Biochemist: The site mixes acidic side chains, aromatic rings and loop backbone, so a binder must cover greasy surface while satisfying the polar groups beside it. What are the molecules?

Structural biologist: The target is a bacterial gamma-butyrobetaine hydroxylase-like N-terminal domain-containing protein, and the binder is a 91-residue minibinder. All structures and binding effects here are model predictions, and experiments might disagree.

Biochemist: The target reads: MGMSEEPKKKMEESEMTPSDVKQVDESTLGITWPDGHESVYPVKLLREKCPCAHCIDEWTGEKKIKPGMIPDTIRPLKIKAVGLYALQFDWNDGHSTGLYPYELLRRLCQCGECKTQNAA

Our first working design reads: GVTKIVRMDEPLDLEEAGIEAARFARRHPRSIRVIFIVPSYGGYSEETIRDQGRQHTRYFMAREGLRPRRYRVRIRIRGNRVIVTVRRRHQ

The two are predicted to dock like this:
């Protein structure tokens, strides 16, 4: 069962679009994927993983935000879909420029199964 | 490098601009510039144009089969022109 070398399909963006996105509580985001998988994320993790140029160096991939700089009170004030491929968050620290592709959000899933897959 | 001029009839759409720039970069392996002539910025601030425009472009470059980290993507704004530059980086 060799499934390790599958090229990404250009036509799967709509297959990655969540069926539901909700704030589970003030510090936790939930995403239900089209395959029925459910992901739960600490919102602080999402803020720390913001992919914009203010937060990550495009050249080296190094984070510009040190882990201790994002307070535990961080939370999204608004969540919106961007095109068919991403979410954007307006954070309560004023930050809003990051685009989070659904494939990034899926890779960031914290469940044990996904962490095992993504750790390899 | 090669330059393409795209005249948009509607306000700036950053996703559309990113798609066009990525497709052009796929066809020209070293260096490209796409100049979008726009009737308005579509409600985006210049900071958002530069940052999210870059993010859209890099996303669609990956969808075209490019490795975005092998390129530098920059966006410059000059009046009604939004200028997307994609240049192959030298290791």
């Amino acid at each position: 069962m060799g499934m390790s070398e599958e090229p990404k399909k250009k036509m799967e963006e709509s297959e990655m679009t969540p069926s539901d996105v909700k704030q589970v509580d003030e510090s936790t985001l939930g995403i239900t994927w089209p395959d029925g998988h459910e992901s739960v994320y600490p919102v602080k993790l999402l803020r720390e993983k913001c992919p914009c140029a203010h937060c990550i160096d495009e050249w080296t991939g190094e984070k510009k935000i040190k882990p201790g700089m994002i307070p535990d009170t961080i939370r999204p004030l608004k969540i919106k879909a961007v095109g068919l491929y991403a979410l954007q968050f307006d954070w309560n620290d004023g930050h809003s420029t990051g685009l989070y592709p659904y494939e990034l959000l899926r890779r960031l899933c914290q469940c044990g199964e996904c962490k095992t897959q993504n750790a390899a | 490098g090669v330059t393409k001029i795209v005249r948009m009839d509607e306000p700036l759409d950053l996703e559309e601009a990113g798609i066009e720039a990525a497709r052009f970069a796929r066809r020209h392996p070293r260096s490209i510039r796409v100049i979008f002539i726009v009737p308005s910025y579509g409600g985006y601030s210049e900071e958002t144009i530069r940052d999210q425009g870059r993010q859209h472009t890099r996303y669609f470059m990956a969808r075209e089969g490019l490795r975005p980290r092998r390129y530098r993507v920059r966006i410059r704004i000059r009046g009604n022109r939004v200028i997307v530059t994609v240049r192959r980086r030298h290791q």

Replacements always refer to the binder. What does Asp51Thr + Arg89Ile do?

Structural biologist: Asp51, in the second helix, hydrogen-bonds to target Ala53's backbone and touches target Thr97. Loop residue Arg89 lies against target Trp59 and bonds to its backbone. The modelled interaction gets much weaker, with no reliable pose. Losing either hydrogen bond could contribute.

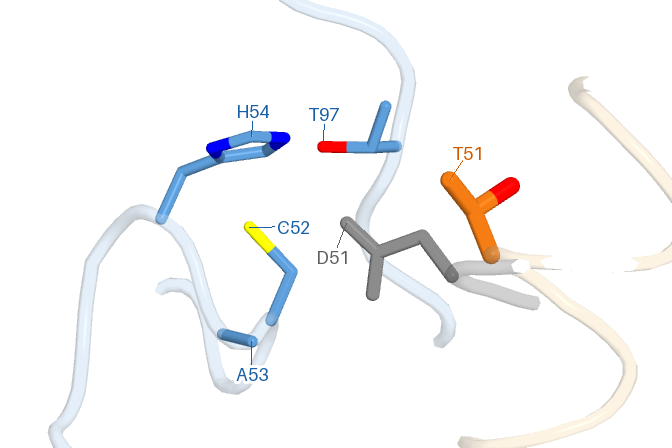
Asp51Thr near target Cys52, Ala53, His54 and Thr97, with the old side chain gray, the new orange and target residues blue. Only one of the repeated predictions is pictured each time, with dashes for its possible hydrogen bonds; the discussion ignores those that don't recur across predictions.

Biochemist: And Glu15Asn + Phe60Ala?

Structural biologist: Glu15, in the first helix, and Phe60, in the second, both rest on target Tyr85. The variant is a far poorer predicted binder and cannot be placed confidently. Smaller side chains probably leave that ring underpacked.

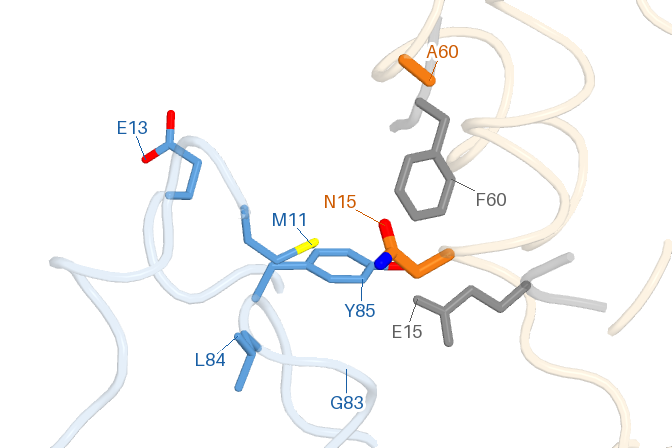
Glu15Asn + Phe60Ala near target Glu13 and Tyr85.

Biochemist: What about Glu15Leu + Val73Met?

Structural biologist: Glu15 meets target Tyr85, while Val73, in the third strand, grazes target Glu58. This underperforms in silico. Leu15 contacts target Gly83 instead, and Met73 has no steady partner. Binder Tyr59 gains a hydrogen bond to target Glu103, but binder Gln52 loses one to target Gln88, perhaps an unequal trade.

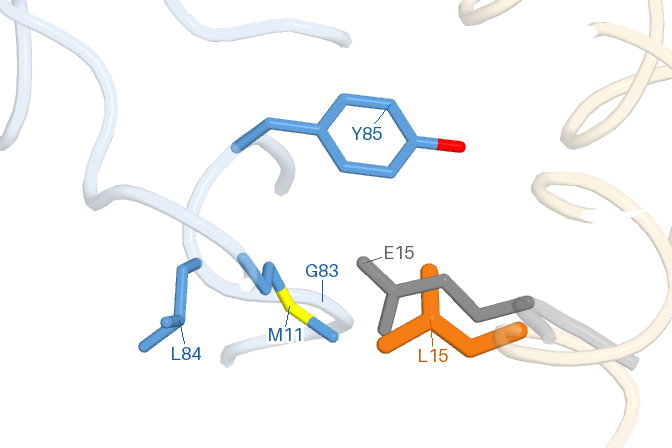
Glu15Leu near target Gly83, Leu84 and Tyr85.

Biochemist: Gln55Leu + Arg89Ala?

Structural biologist: Gln55, in the second helix, nestles against target Cys52, Gly98 and Leu99, bonding to backbone at target Thr97 and Leu99. Arg89 holds target Trp59. The pair is computed to be strongly unfavorable, leaving the placement uncertain. Leucine cannot replace the amide's hydrogen bonds, though Ala89 may share responsibility.

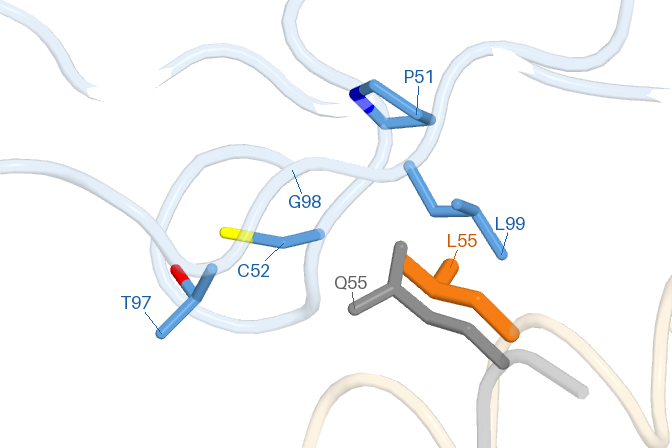
Gln55Leu near target Cys52, Thr97, Gly98 and Leu99.

Biochemist: How does Gln52Glu + Arg89Phe fare?

Structural biologist: Gln52 bonds to target Gln88 and target Thr97's backbone and touches target Leu99; Arg89 engages target Trp59. The modelled interaction gets weaker. Both new residues keep their packing, and Glu52 still bonds to target Gln88, but both backbone bonds disappear, plausibly because neither side chain is a hydrogen-bond donor.

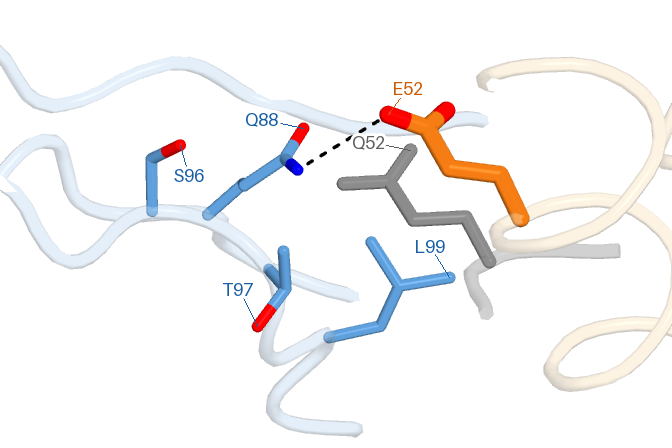
Gln52Glu near target Gln88, Thr97 and Leu99.

Biochemist: Arg54Leu + Arg69Ile?

Structural biologist: Arg54, in the second helix, forms a salt bridge with target Glu58, and loop residue Arg69 brushes target Glu58, Thr60 and Gly61. Predicted binding is about unchanged, so the working design stays. Leu54 only skims target Ala53 and Glu58, and Ile69 makes no lasting contact. The bridge appears dispensable.

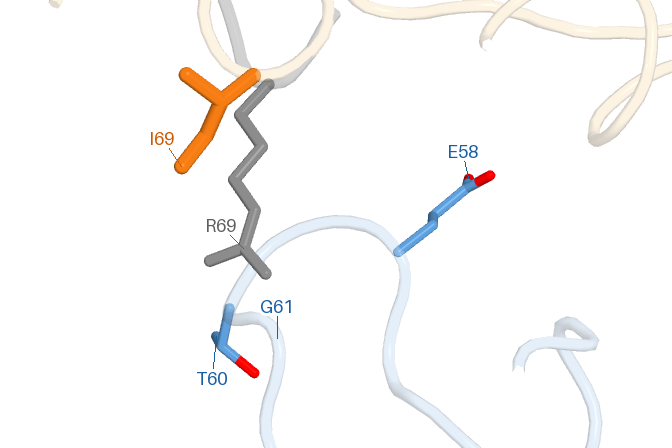
Arg69Ile near target Glu58, Thr60 and Gly61.

Biochemist: And Arg69His + Arg89Ser?

Structural biologist: Arg69 is marginal, while Arg89 has its packing and backbone bond at target Trp59. The variant performs similarly in silico and is not kept. His69 grazes target Glu58 and Trp59; Ser89 retains the packing without the bond. That bond seems optional, shifting suspicion toward the replacements previously paired with position 89.

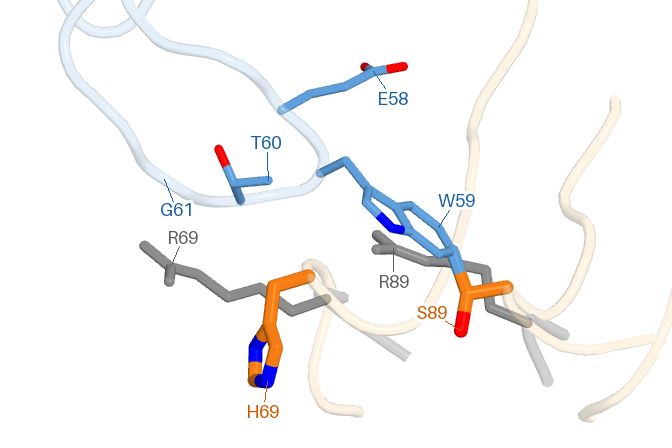
Arg69His + Arg89Ser near target Glu58 and Trp59.

Biochemist: What comes of Phe60Leu + His90Asp?

Structural biologist: Phe60 leans on target Tyr85, and loop residue His90 has no regular partner. The combination is predicted to destabilize the complex greatly, and no trustworthy pose emerges. Leucine may be a poor substitute for a flat ring, although the added negative charge could also matter.

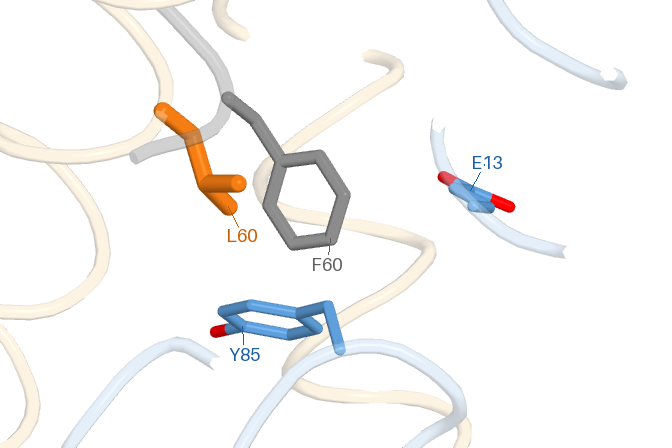
Phe60Leu near target Glu13 and Tyr85.

Biochemist: Glu16Leu + Arg70Asp?

Structural biologist: Neither Glu16, in the first helix, nor loop residue Arg70 touches the target consistently. This is a better predicted binder and becomes the working design. The new residues make no steady contacts either, so the interface does not explain the gain.

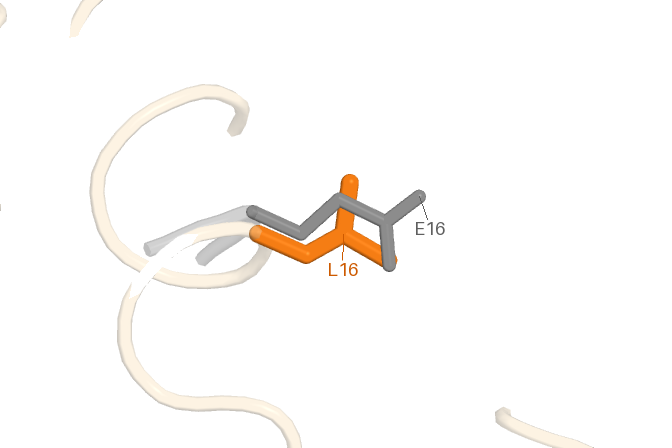
Glu16Leu, with no target residue close enough to draw.

Biochemist: And Thr48Arg + Arg54Glu?

Structural biologist: Thr48, in the second helix, just reaches target Thr97, and Arg54 pairs with target Glu58. The modelled interaction gets far weaker, with no dependable pose. Since leucine is tolerated at 54, repulsion from target Glu58 or crowding by Arg48 is likelier than the missing bridge.

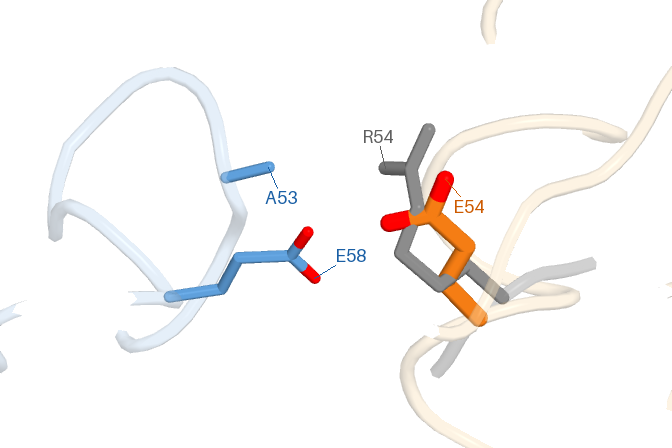
Arg54Glu near target Ala53 and Glu58.

Biochemist: How about Glu47Asp + Asp51Ser?

Structural biologist: Glu47, in the second helix, touches and hydrogen-bonds to target His54. Asp51 contacts target Cys52 and bonds to target Ala53's backbone. The result is computed to be unfavorable. Asp47 preserves its contacts, but Ser51 switches to target Thr97's backbone, and binder Gln52 loses its bond there. That rearrangement probably carries the cost.

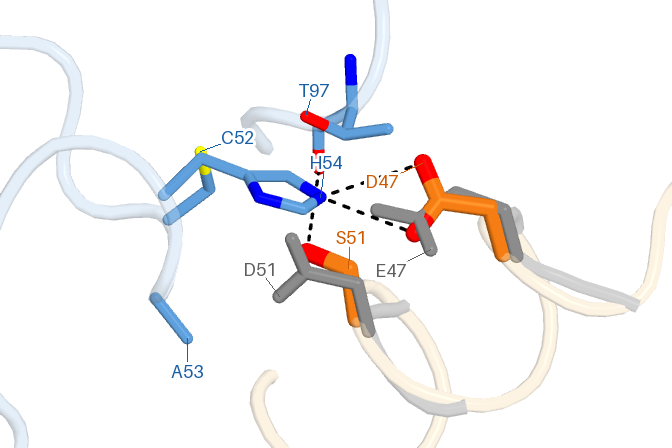
Glu47Asp + Asp51Ser near target Cys52, Ala53, His54 and Thr97.

Biochemist: Glu15Arg + Arg72Gln?

Structural biologist: Glu15 lies against target Tyr85, and Arg72, in the third strand, against target Trp59. The pair outperforms in silico by a wide margin and enters the working design. Both contacts survive, and Arg15 adds a salt bridge to target Glu13. Binder Tyr59 now bonds to that glutamate's backbone, binder Phe60 packs against it, and binder Asp51 gains packing on target Ala53. Charge complementarity is a likely reason, though Gln72 may contribute.

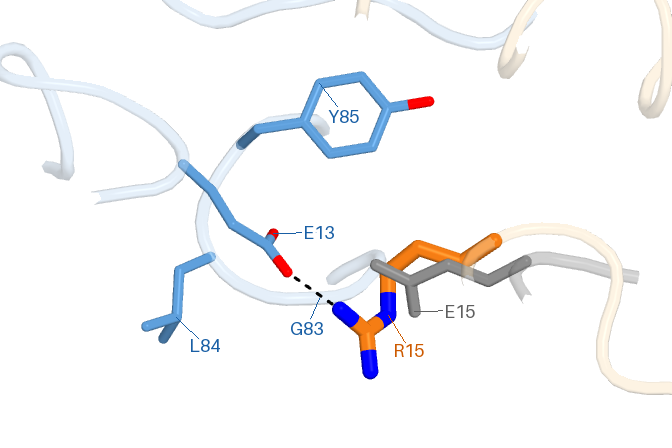
Glu15Arg near target Glu13 and Tyr85.

Biochemist: What does Asp51Glu + Arg63Tyr do?

Structural biologist: Asp51 fits against target Cys52 and Ala53, keeping its backbone bond. Arg63, in the second helix, bonds to backbone at target Glu12 and Glu13 and forms a salt bridge with target Glu15. The variant is a much poorer predicted binder, without a credible pose. Tyrosine lacks the charge for this acidic loop, and glutamate may be too long at 51.

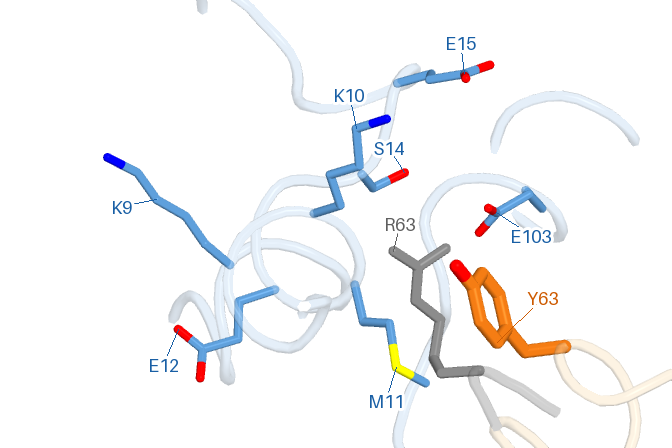
Arg63Tyr near target Glu12, Ser14 and Glu15.

Biochemist: Glu20Ile + His56Phe?

Structural biologist: Glu20, in the first helix, has no stable contact. His56, in the second, touches target Tyr85 and Leu99 and hydrogen-bonds to the tyrosine. The replacements are predicted to destabilize the complex severely, leaving its arrangement unresolved. Phenylalanine keeps a ring but cannot make that bond, a plausible cause.

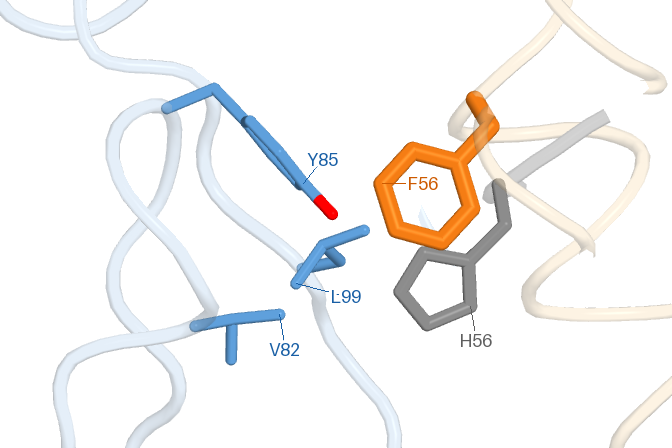
His56Phe near target Val82, Tyr85 and Leu99.

Biochemist: And Glu47Asp + Glu64Leu?

Structural biologist: Glu47 bonds to target His54, while Glu64, in the second helix, has no persistent partner. The modelled interaction stays about level, and neither is adopted. Asp47 keeps the bond and Leu64 picks up target Met11. Either acid seems adequate at 47, which supports Ser51 as the earlier liability.

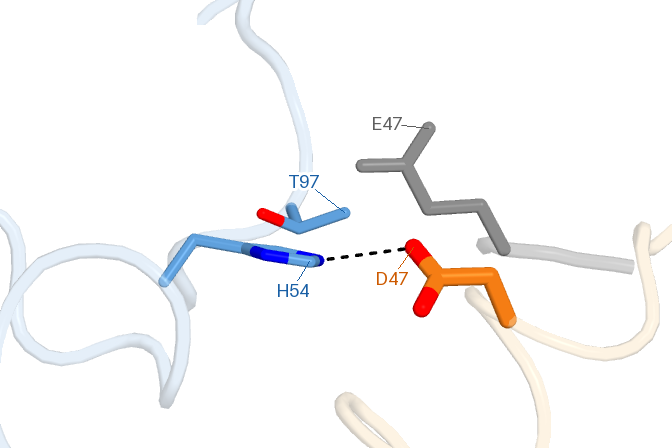
Glu47Asp near target His54 and Thr97.

Biochemist: What about Arg15Glu + Arg89Ala?

Structural biologist: Arg15 spans target Glu13 and Tyr85, and Arg89 holds target Trp59. This underperforms badly in silico. The pose shifts, Glu15 keeps only target Tyr85, and Ala89 loses steady contact. Binder Tyr59 and Phe60 release target Glu13, and binder Arg63 loses its bond to target Glu12. This fits a role for positive charge at 15, without isolating it.

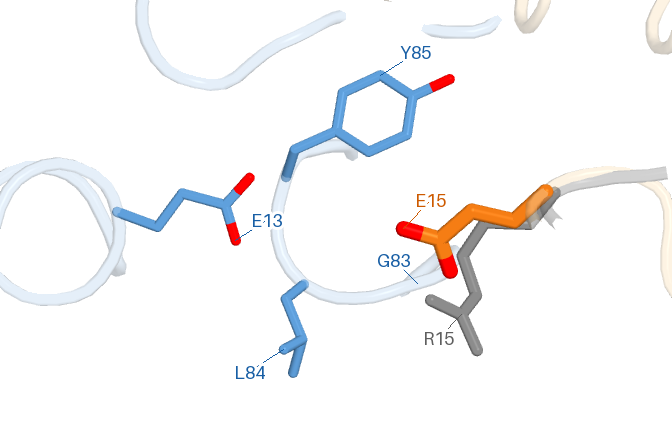
Arg15Glu near target Glu13 and Tyr85.

Biochemist: Glu47Arg + Arg89Trp?

Structural biologist: Glu47 bonds to target His54, and Arg89 to target Trp59's backbone. The modelled interaction gets weaker. Both new residues pack against those same partners without hydrogen bonds, so bulk apparently does not compensate.

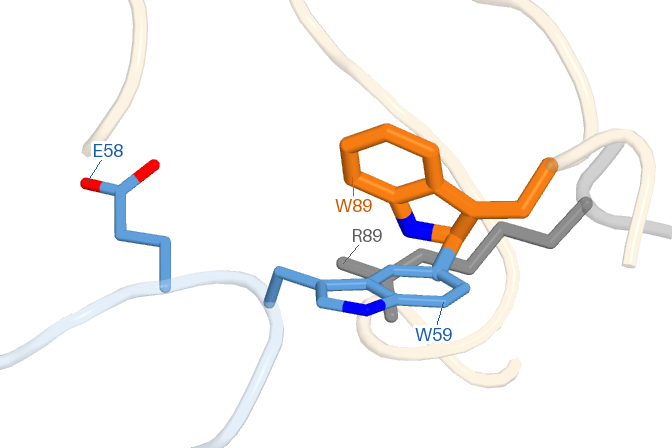
Arg89Trp near target Glu58 and Trp59.

Biochemist: And Glu47Tyr + Tyr59Phe?

Structural biologist: Glu47 pairs with target His54. Tyr59, in the second helix, contacts target Tyr85, Pro101 and Glu103, bonding to target Glu103 and target Glu13's backbone. The change is computed to be highly unfavorable, and the binder has no convincing position. Losing either the hydroxyl or the acid could be responsible.

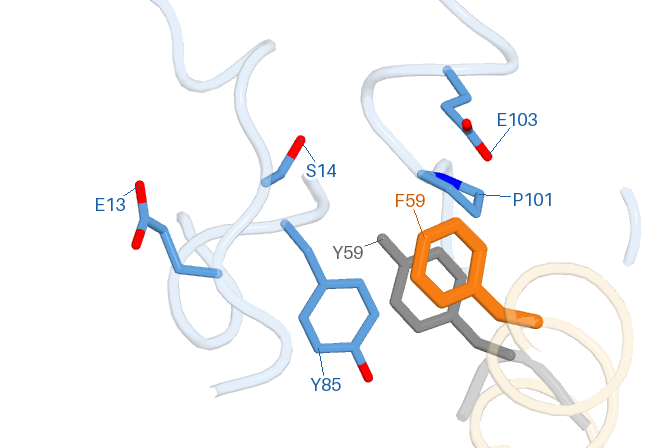
Tyr59Phe near target Glu13, Tyr85, Pro101 and Glu103.

Biochemist: How does Glu47Val + Gln72Gly fare?

Structural biologist: Glu47 bonds to target His54, and Gln72 rests on target Trp59. It is a far poorer predicted binder, with no settled pose. Valine cannot supply that bond, while glycine removes packing and may loosen the strand.

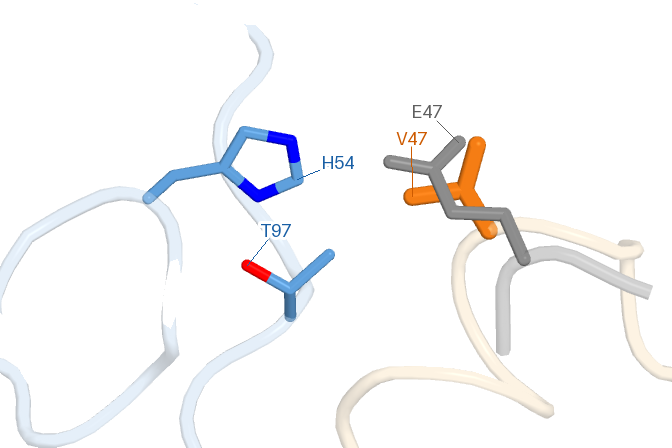
Glu47Val near target His54 and Thr97.

Biochemist: Which design comes out best?

Structural biologist: The one carrying Glu15Arg + Glu16Leu + Arg70Asp + Arg72Gln, a far better predicted binder than the start, with a confidently modelled interface.

Its sequence is: GVTKIVRMDEPLDLRLAGIEAARFARRHPRSIRVIFIVPSYGGYSEETIRDQGRQHTRYFMAREGLRPRDYQVRIRIRGNRVIVTVRRRHQ

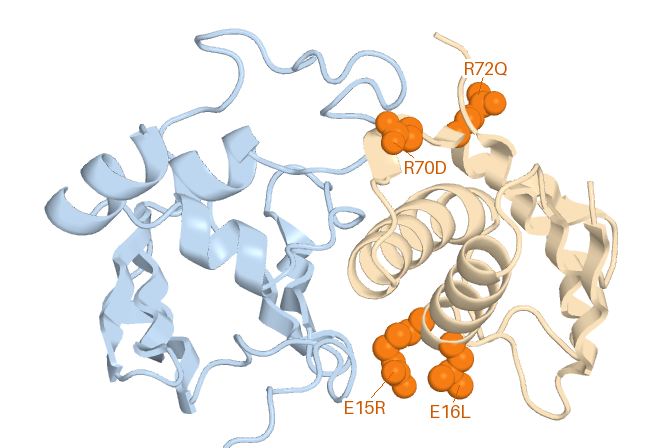
The final complex, with the target pale blue, the binder pale orange and side chains differing from the start as orange spheres.

Biochemist: So what does this target want?

Structural biologist: Replacements come in pairs, so individual preferences are inferences. The predictions favor a second helix that combines packing with hydrogen bonding. Binder His56, Tyr59 and Phe60 surround target Tyr85 with rings, the first two also supplying polar groups. Binder Asp51, Gln52 and Gln55 offer a short acid and two amides to backbone at target Ala53, Thr97 and Leu99.

They also favor arginines at binder positions 15 and 63, facing target Glu13 and Glu15, an acid at 47 for target His54, and side chains at 72 and 89 that reach target Trp59. Binder positions 54 and 69 look more tolerant. The predictions argue against negative charge facing the target's glutamates, shrinking the side chains around target Tyr85, and trading the central hydrogen bonds for hydrophobic bulk.